Mutating a minibinder against an archaeal dCMP deaminase

The surface that the binder covered on dCMP deaminase from Nitrososphaerota was mostly helical. Methionine, isoleucine, alanine and threonine side chains formed a largely nonpolar patch, bordered by charged residues and a proline-containing loop. The binder, a helical protein of 69 residues, began with its second and third helices lying against this patch.

Target sequence: MGFERPGWDEYFMLQAELAKLRSNCISRKVGAVIARGHRQIATGYNGTPPGARNCYEGGCQRCADRMAGRVEPGEDLSRCLCSHAEANAIMHCAILGIEAGRGGDLYTTYAPCLECTKMAITIGIRRFVCLERYPEDDQGLAEGAGITIEMLDRSAISRWAASIGGV

Starting binder sequence: GLDEIPEERKERNRQKPGMEEKAREFFGDAAERMVEIAKSYGEYLGISEERAREIFEQMAENAIDRVLN

Folding the sequences together gives this model.
Amino acid sequence: MGFERPGWDEYFMLQAELAKLRSNCISRKVGAVIARGHRQIATGYNGTPPGARNCYEGGCQRCADRMAGRVEPGEDLSRCLCSHAEANAIMHCAILGIEAGRGGDLYTTYAPCLECTKMAITIGIRRFVCLERYPEDDQGLAEGAGITIEMLDRSAISRWAASIGGV
Amino acid sequence: GLDEIPEERKERNRQKPGMEEKAREFFGDAAERMVEIAKSYGEYLGISEERAREIFEQMAENAIDRVLN
């Protein structure tokens, strides 16, 4: 086999890495892509919504209160303007009337948190493909819902990304 | 074998009510969170809170139906 190209999972993870570049979160950047039938149907990155001041510029008062210790974890979430990359991708699917169900795949540069996992199950995502995760990540909820979880090798993704710039 | 009492009283009561309640809590929580995210986008998404709620609550009902049926 003398011809090389990224596989479908690598291809969509490269797109998630590209989406990650738009994140306005200083501490961690995350990108996500939803694909079905070898077609990208949604992308997302974490941060404040369009038109809002960036989170790193003070655009979310709830996050500022959290950093100052005035709000406990989980408090006042309705004031929080920051959204996860996965949630934003899922939102675009749902709002555009595009249901992921029947085999939609979620590609994310970090494994989804519990809340985003619930959202993904709700819209019918069947498979997670992740680049990073916490070492002791609890995958029981996704597995119990019949979601398969696969990890990709970051070095393979980095190799493909380098080829974009070297041509 | 659960034939000693009527199946509809024993099996359905133990399985459906408990599972339905858990499914409704699970998917209802997810729908509410998605509505909150839509509210933070405001006019940039071009939908009202009411419309977003309709969409996500319907998706939750569909998910509940998939689990129970």

All structures and binding outcomes described here were predicted by computer, and none was measured. Each mutant was made from the best binder so far, called the working design, and compared with it. Mutated residues always belonged to the binder, and the partners they touched belonged to the target.

The first mutant combined Arg9→Gln, Tyr41→Asn and Tyr44→Phe. Arg9 had no lasting contact, Tyr41 lay against the target's Pro50 and hydrogen-bonded to Asn88, and Tyr44 rested on Pro50 and Gly51. This mutant was predicted to bind better and became the working design. Asn41 only grazed Pro49 and Pro50, while Phe44 met Pro50 and His92. Gln9 reached Gly144, the binder's Asn13 gained a hydrogen bond to that glycine's backbone, and its Met19 settled against Leu141. Engaging the first helix may have outweighed the lost bond to Asn88, although no single mutation could be credited.

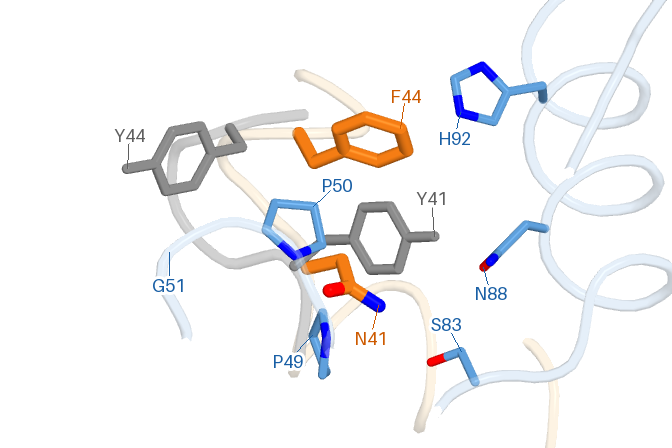
Tyr41→Asn and Tyr44→Phe are shown near Pro49, Pro50, Asn88 and His92, with old side chains gray, new ones orange and target residues blue. Only one of the repeated predictions is pictured each time, with dashes for its possible hydrogen bonds; the text goes by what most predictions agree on, which may be fewer bonds.

Glu4→Gln, Arg33→His and Met34→Leu came next. Glu4 formed a salt bridge with Arg102, Arg33 formed one with Glu115, and Met34 nestled among Met91, Met119 and Ile123. Together the mutations were predicted to impair binding severely, and they were dropped. The mutant could not be placed reliably on the target, so its contacts were unknown. Glutamine is neutral and histidine usually so, which made the loss of charge pairing one plausible cause.

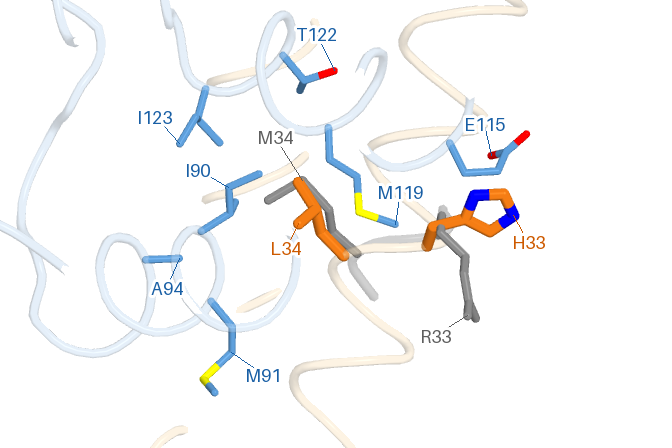
Met34→Leu and Arg33→His appear with the target's Met91, Glu115, Met119 and Ile123.

Ile47→Val shortened a loop residue that lightly touched Ile95. The result was a poorer predicted binder, with no dependable bound arrangement, and isoleucine was kept. Valine may have been too short to reach Ile95, but so faint a contact explained little.

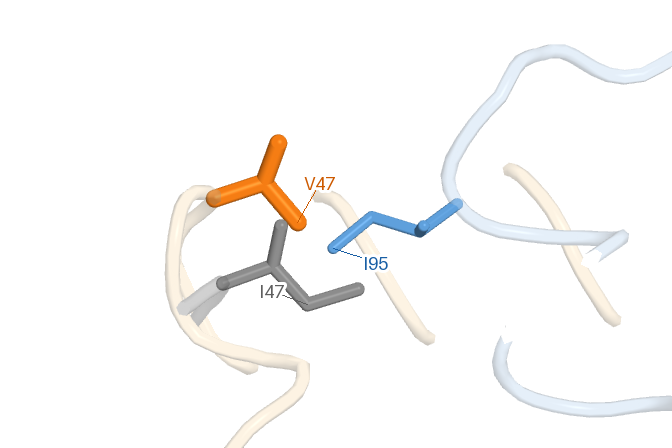
Ile47→Val is shown beside the target's Ile95.

Another mutant carried Asp3→Glu, Asp29→Thr and Phe56→Tyr. Asp3 lay against Arg102 and made a backbone hydrogen bond to Arg126, Asp29 paired with Lys118, and Phe56 covered Met91 and Ala94. It was predicted to bind worse and was set aside, its position on the target uncertain. Threonine could not preserve the salt bridge, and the tyrosine hydroxyl may have been unwelcome on a nonpolar surface.

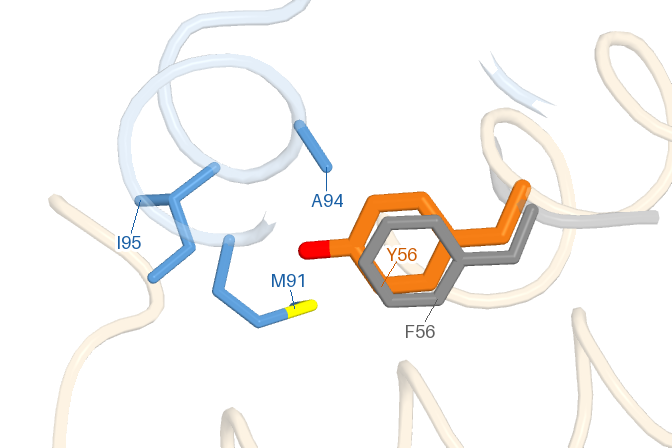
Phe56→Tyr is drawn with the target's Met91, Ala94 and Ile95.

Met19→Gln, Met34→Arg and Phe44→Lys all fell in the second helix. Met19 touched Leu141, Met34 sat among Met91, Met119 and Ile123, and Phe44 leaned on Pro50 and His92. A much poorer predicted binder resulted, with no trustworthy model of the complex. Burying a charge without a partner is costly, so arginine at position 34 was a reasonable suspect, though each mutation replaced a nonpolar contact residue.

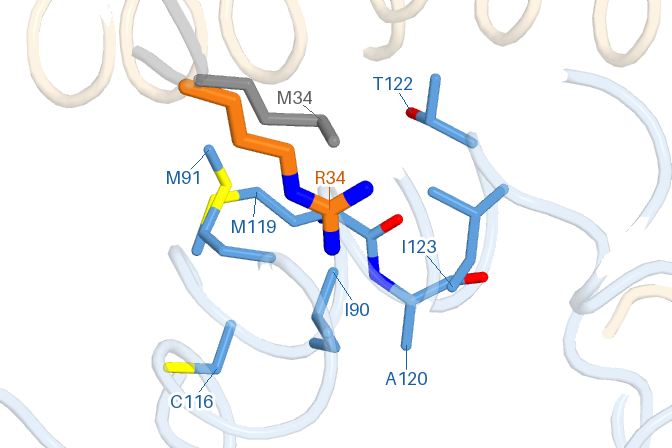
Met34→Arg is overlaid on the working design's pose, near the target's Met91, Met119 and Ile123.

Glu4→Gln was then paired with Arg33→Asp and Phe44→Leu, altering the salt-bridge partners of Arg102 and Glu115 and the ring beside Pro50 and His92. This combination was predicted to bind far worse, and no clear binding mode emerged. Aspartate would have put a negative charge near Glu115, possibly turning attraction into repulsion.

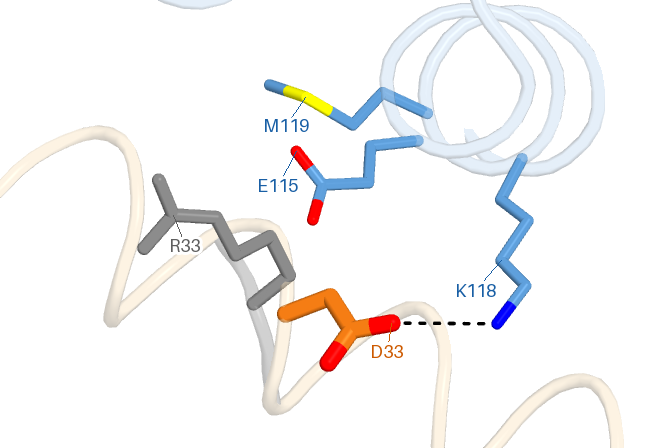
Arg33→Asp is seen alongside the target's Glu115, Lys118 and Met119.

The next mutations were Phe26→Leu, Gln58→Leu and Arg66→Gly. Phe26 lay across Lys118, Ile121 and Leu141, and Gln58 touched Ile98. Arg66, although near the like-charged Arg102, hydrogen-bonded to the backbone of Ile121 and Thr122. The set was predicted to impair binding greatly and left the binder's placement unresolved. Glycine has no side chain to make those bonds and tends to destabilize helices, while leucine may have covered less surface than the ring.

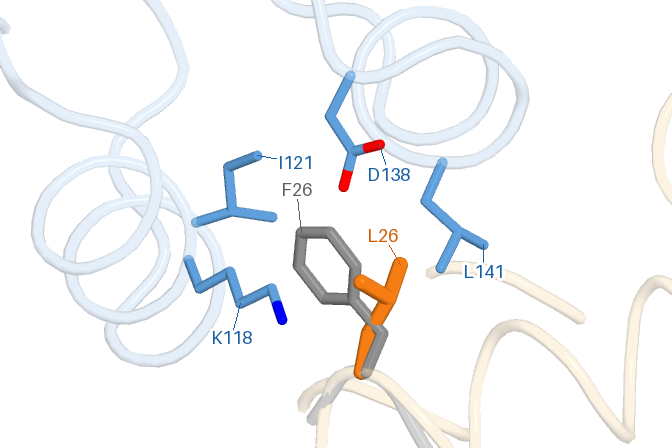
Phe26→Leu is superimposed on the working design's pose, with the target's Lys118, Ile121 and Leu141.

Ala23→Gln, made alone, changed a second-helix residue that just brushed Leu141. The mutant was predicted to bind much worse and gave no reliable complex. The slight original contact did not account for this. Perhaps the position had room only for a small side chain, whether against the target or within the binder's own fold.

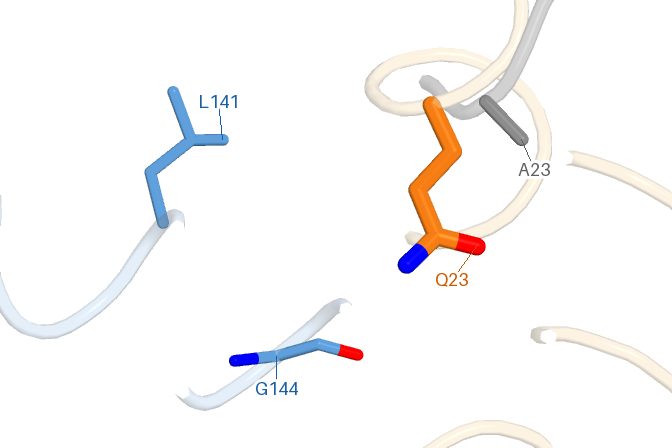
Ala23→Gln appears near the target's Leu141 and Gly144.

Asn13→Glu, Met19→Phe and Met34→Leu were tried together. Asn13 hydrogen-bonded to the backbone of Gly144, Met19 touched Leu141, and Met34 contacted Met91, Met119 and Ile123. This was a far poorer predicted binder, whose contacts could not be assigned. Glutamate lacks the hydrogen-bond donor of asparagine, and the recurrence of Met34→Leu in an unfavorable mutant suggested that leucine fitted its site badly.

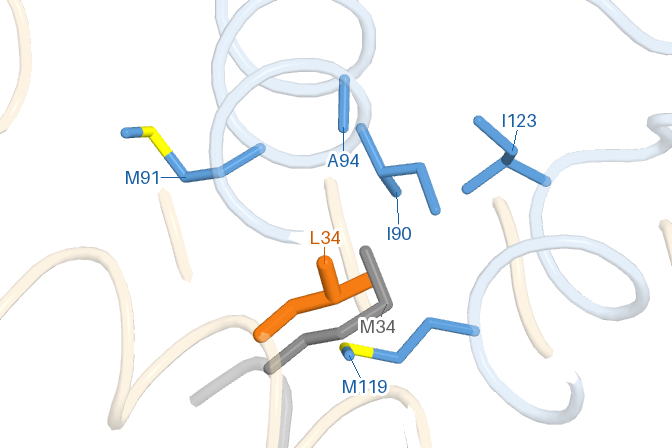
Met34→Leu is shown among the target's Ile90, Met91, Met119 and Ile123.

In the mutant with Ile5→Arg, Lys16→Ala and Arg33→Tyr, the original Ile5 had rested on Arg126 and Ala145, Lys16 had skimmed Gly140 and Glu143, and Arg33 had paired with Glu115. Predicted binding was much worse, and the docking was uncertain. Arginine at position 5 might have repelled Arg126, and tyrosine offered Glu115 no positive charge.

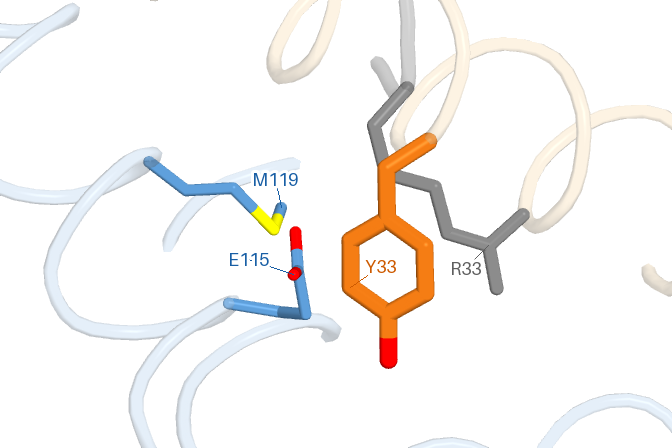
Arg33→Tyr is drawn beside the target's Glu115 and Met119.

Met19→Tyr, Phe27→Leu and Met34→Ile followed. Met19 met Leu141, Phe27 covered Ile121 and Thr122, and Met34 occupied its site by Met91, Met119 and Ile123. These mutations were predicted to impair binding sharply, with no well-defined complex. Because all the new side chains were largely hydrophobic, shape seemed the likelier problem. Isoleucine, for example, branches near the backbone and cannot bend as methionine does.

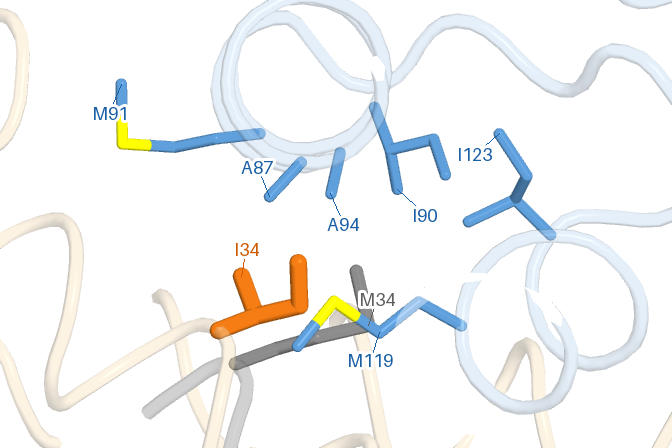
Met34→Ile appears with the target's Met91, Ala94, Met119 and Ile123.

Met34→Tyr changed only the residue lying among Met91, Met119 and Ile123. It made a much poorer predicted binder that could not be positioned with confidence. Here the effect belonged to position 34 alone. Taken with the leucine, isoleucine and arginine mutants, it suggested a site suited to a slender, flexible and uncharged side chain.

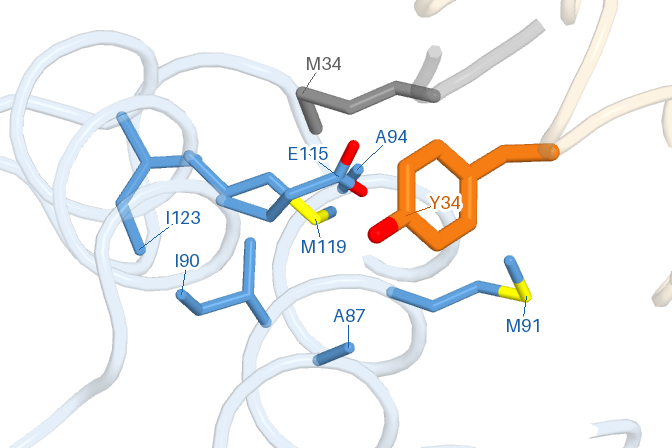
Met34→Tyr is shown with the target's Ala87, Met91, Met119 and Ile123.

A further mutant combined Asp3→Gly, Phe44→Glu and Phe56→Arg. Asp3 contacted Arg102 and Arg126, Phe44 lay on Pro50 and His92, and Phe56 on Met91 and Ala94. It was predicted to bind far worse, and its orientation remained unsettled. Exchanging aromatic rings for charges probably sacrificed nonpolar packing, and glycine may have loosened the binder's N-terminal loop.

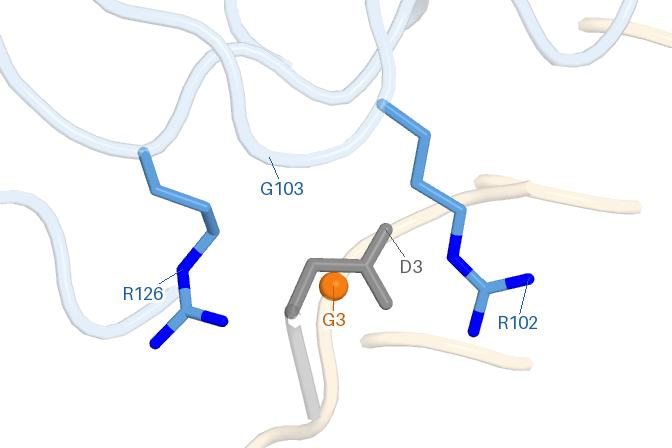
Asp3→Gly is mapped onto the working design's pose, beside the target's Arg102, Gly103 and Arg126.

Lys22→Ile, Phe27→Lys and Ala30→Glu ran along the second helix, where Lys22 touched Leu141, Phe27 covered Ile121 and Thr122, and Ala30 fitted against Lys118, Met119 and Thr122. They were predicted to impair binding heavily, so the working design stayed as it was. No credible complex was obtained, but glutamate was plausibly too large for the space of an alanine, and lysine too polar to replace the ring.

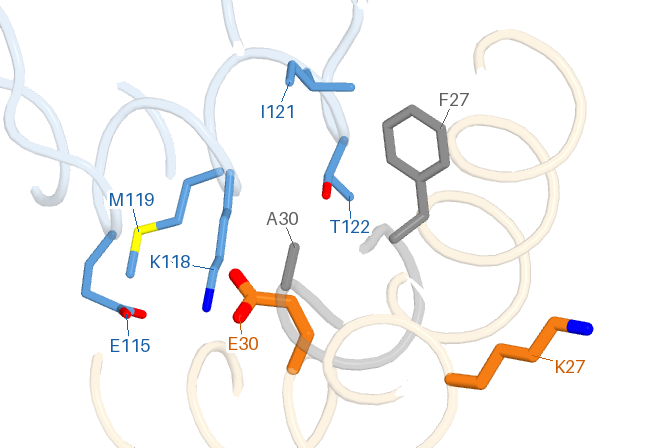
Ala30→Glu and Phe27→Lys are seen with the target's Lys118, Met119, Ile121 and Thr122.

Met19→Phe, Phe44→Tyr and Met59→Ile were made next. Met19 touched Leu141, Phe44 met Pro50 and His92, and Met59, in the third helix, lay against Ala94, Ile98 and Ile123. The mutant was predicted to bind much better and became the working design. Phe19 spanned Leu141 and Gly144, the restored Tyr44 rested on Pro50, and Ile59 contacted Ile98, Thr122 and Ile123. Less flexible side chains may have fitted these sites more snugly than methionine, but the modest contact changes did not fully explain the gain. Met19→Phe had also appeared in a far poorer predicted binder, which showed the risk of judging one mutation by its group.

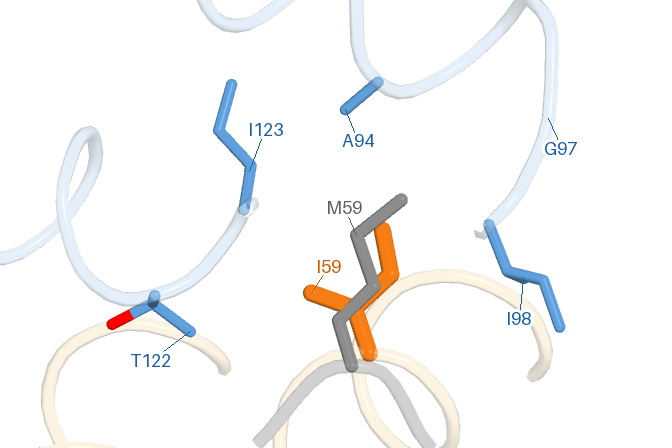
Met59→Ile is drawn among the target's Ala94, Ile98, Thr122 and Ile123.

Phe26→Arg replaced the ring lying across Lys118, Ile121 and Leu141. It was predicted to impair binding and was not kept. Arg26 formed a salt bridge with Asp138 and still touched Lys118 and Leu141, but it left Ile121 and brought its charge close to that of Lys118. The binder's Phe19 also lost Leu141, while its Arg33 gained Met119. The new salt bridge apparently did not repay the repulsion and lost packing.

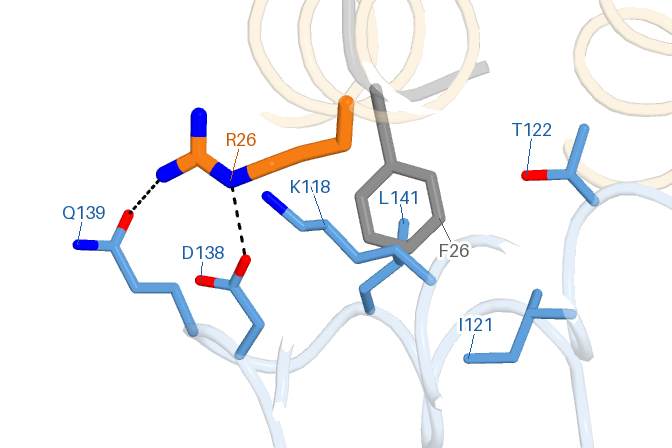
Phe26→Arg appears beside the target's Lys118, Ile121, Asp138 and Leu141.

Leu45→Tyr altered a residue near the end of the second helix that touched His92 and Ile95. This single mutation was predicted to improve binding and joined the working design. Tyr45 kept those contacts, reached Met91 and hydrogen-bonded to Asn88, the former partner of the binder's Tyr41. Elsewhere the binder's Ile59 gained Ala94, and its Met34 lost a contact with Thr122. Tyrosine probably suited this boundary because its ring covered nonpolar surface while its hydroxyl found a polar partner.

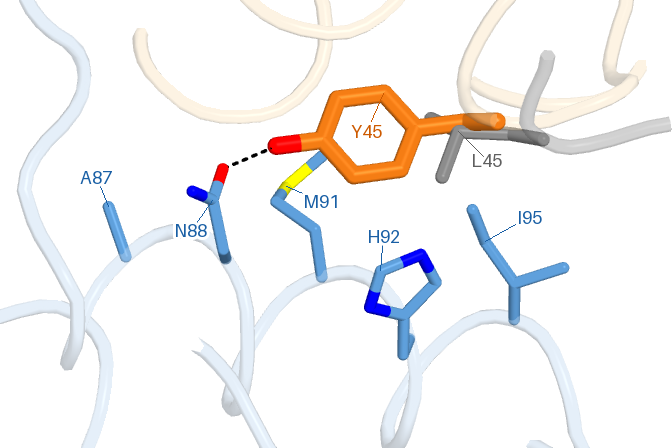
Leu45→Tyr is shown with the target's Asn88, Met91, His92 and Ile95.

Glu4→Asp, Asn41→Glu and Ala63→Arg were then combined. Glu4 made a salt bridge to Arg102 and a backbone hydrogen bond to Arg126, Asn41 grazed Pro49, and Ala63 sat against Thr122. The mutant was a far poorer predicted binder and was discarded. Asp4 held no steady contact, Glu41 touched Pro49 and hydrogen-bonded to Ser83, and Arg63 stayed on Thr122 but approached the like-charged Arg102. The binder's Asp3 took over the salt bridge and its Leu2 met Ile121, yet Ile5 lost Ala145, Gln9 lost Gly144, and Asn13 lost its hydrogen bond there. A shifted N-terminal segment and charge repulsion were both plausible causes.

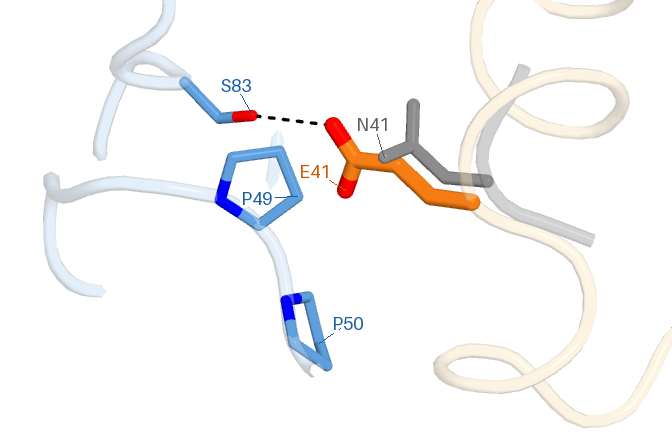
Asn41→Glu is seen near the target's Pro49, Pro50 and Ser83.

The best design overall was therefore the one completed by Leu45→Tyr. It also carried Arg9→Gln, Met19→Phe, Tyr41→Asn and Met59→Ile, with position 44 back at tyrosine. Its interface was modelled with confidence, and it was predicted to bind far better than the starting binder.

Final binder sequence: GLDEIPEEQKERNRQKPGFEEKAREFFGDAAERMVEIAKSNGEYYGISEERAREIFEQIAENAIDRVLN

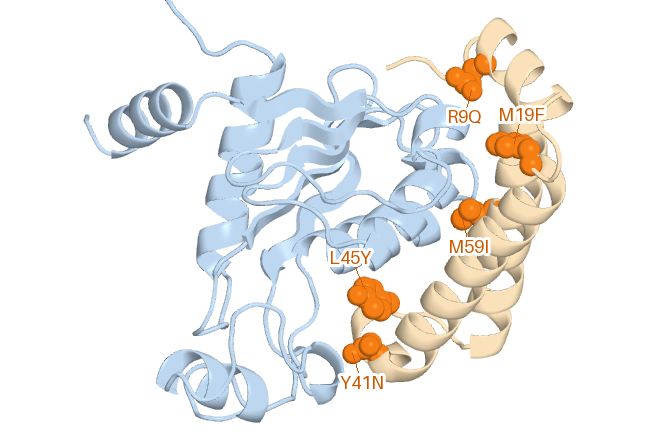
The whole final complex is shown with the target pale blue, the binder pale orange and the side chains that differ from the start as orange spheres.

The predictions favored a closely fitted nonpolar center. The binder's Met34, Ile37, Phe56 and Ile59 covered the target's Met91, Ala94, Met119 and Ile123, while phenylalanines at 19, 26 and 27 covered the region around Ile121 and Leu141. Single mutations supported methionine at 34, phenylalanine at 26, alanine at 23, isoleucine at 47 and tyrosine at 45, where it could bond to Asn88. Grouped mutations gave weaker support to an aromatic ring at 44 and small residues at 30 and 63.

At the rim, the predictions favored matched polar partners: the binder's Glu4 and Arg33 opposite the target's Arg102 and Glu115, and its Asn13 and Arg66 bonded to the target's backbone. They argued against branched or bulky replacements for Met34, large side chains at the alanine positions, charges in place of the aromatic rings, and new like charges beside the target's Arg102, Glu115 or Lys118.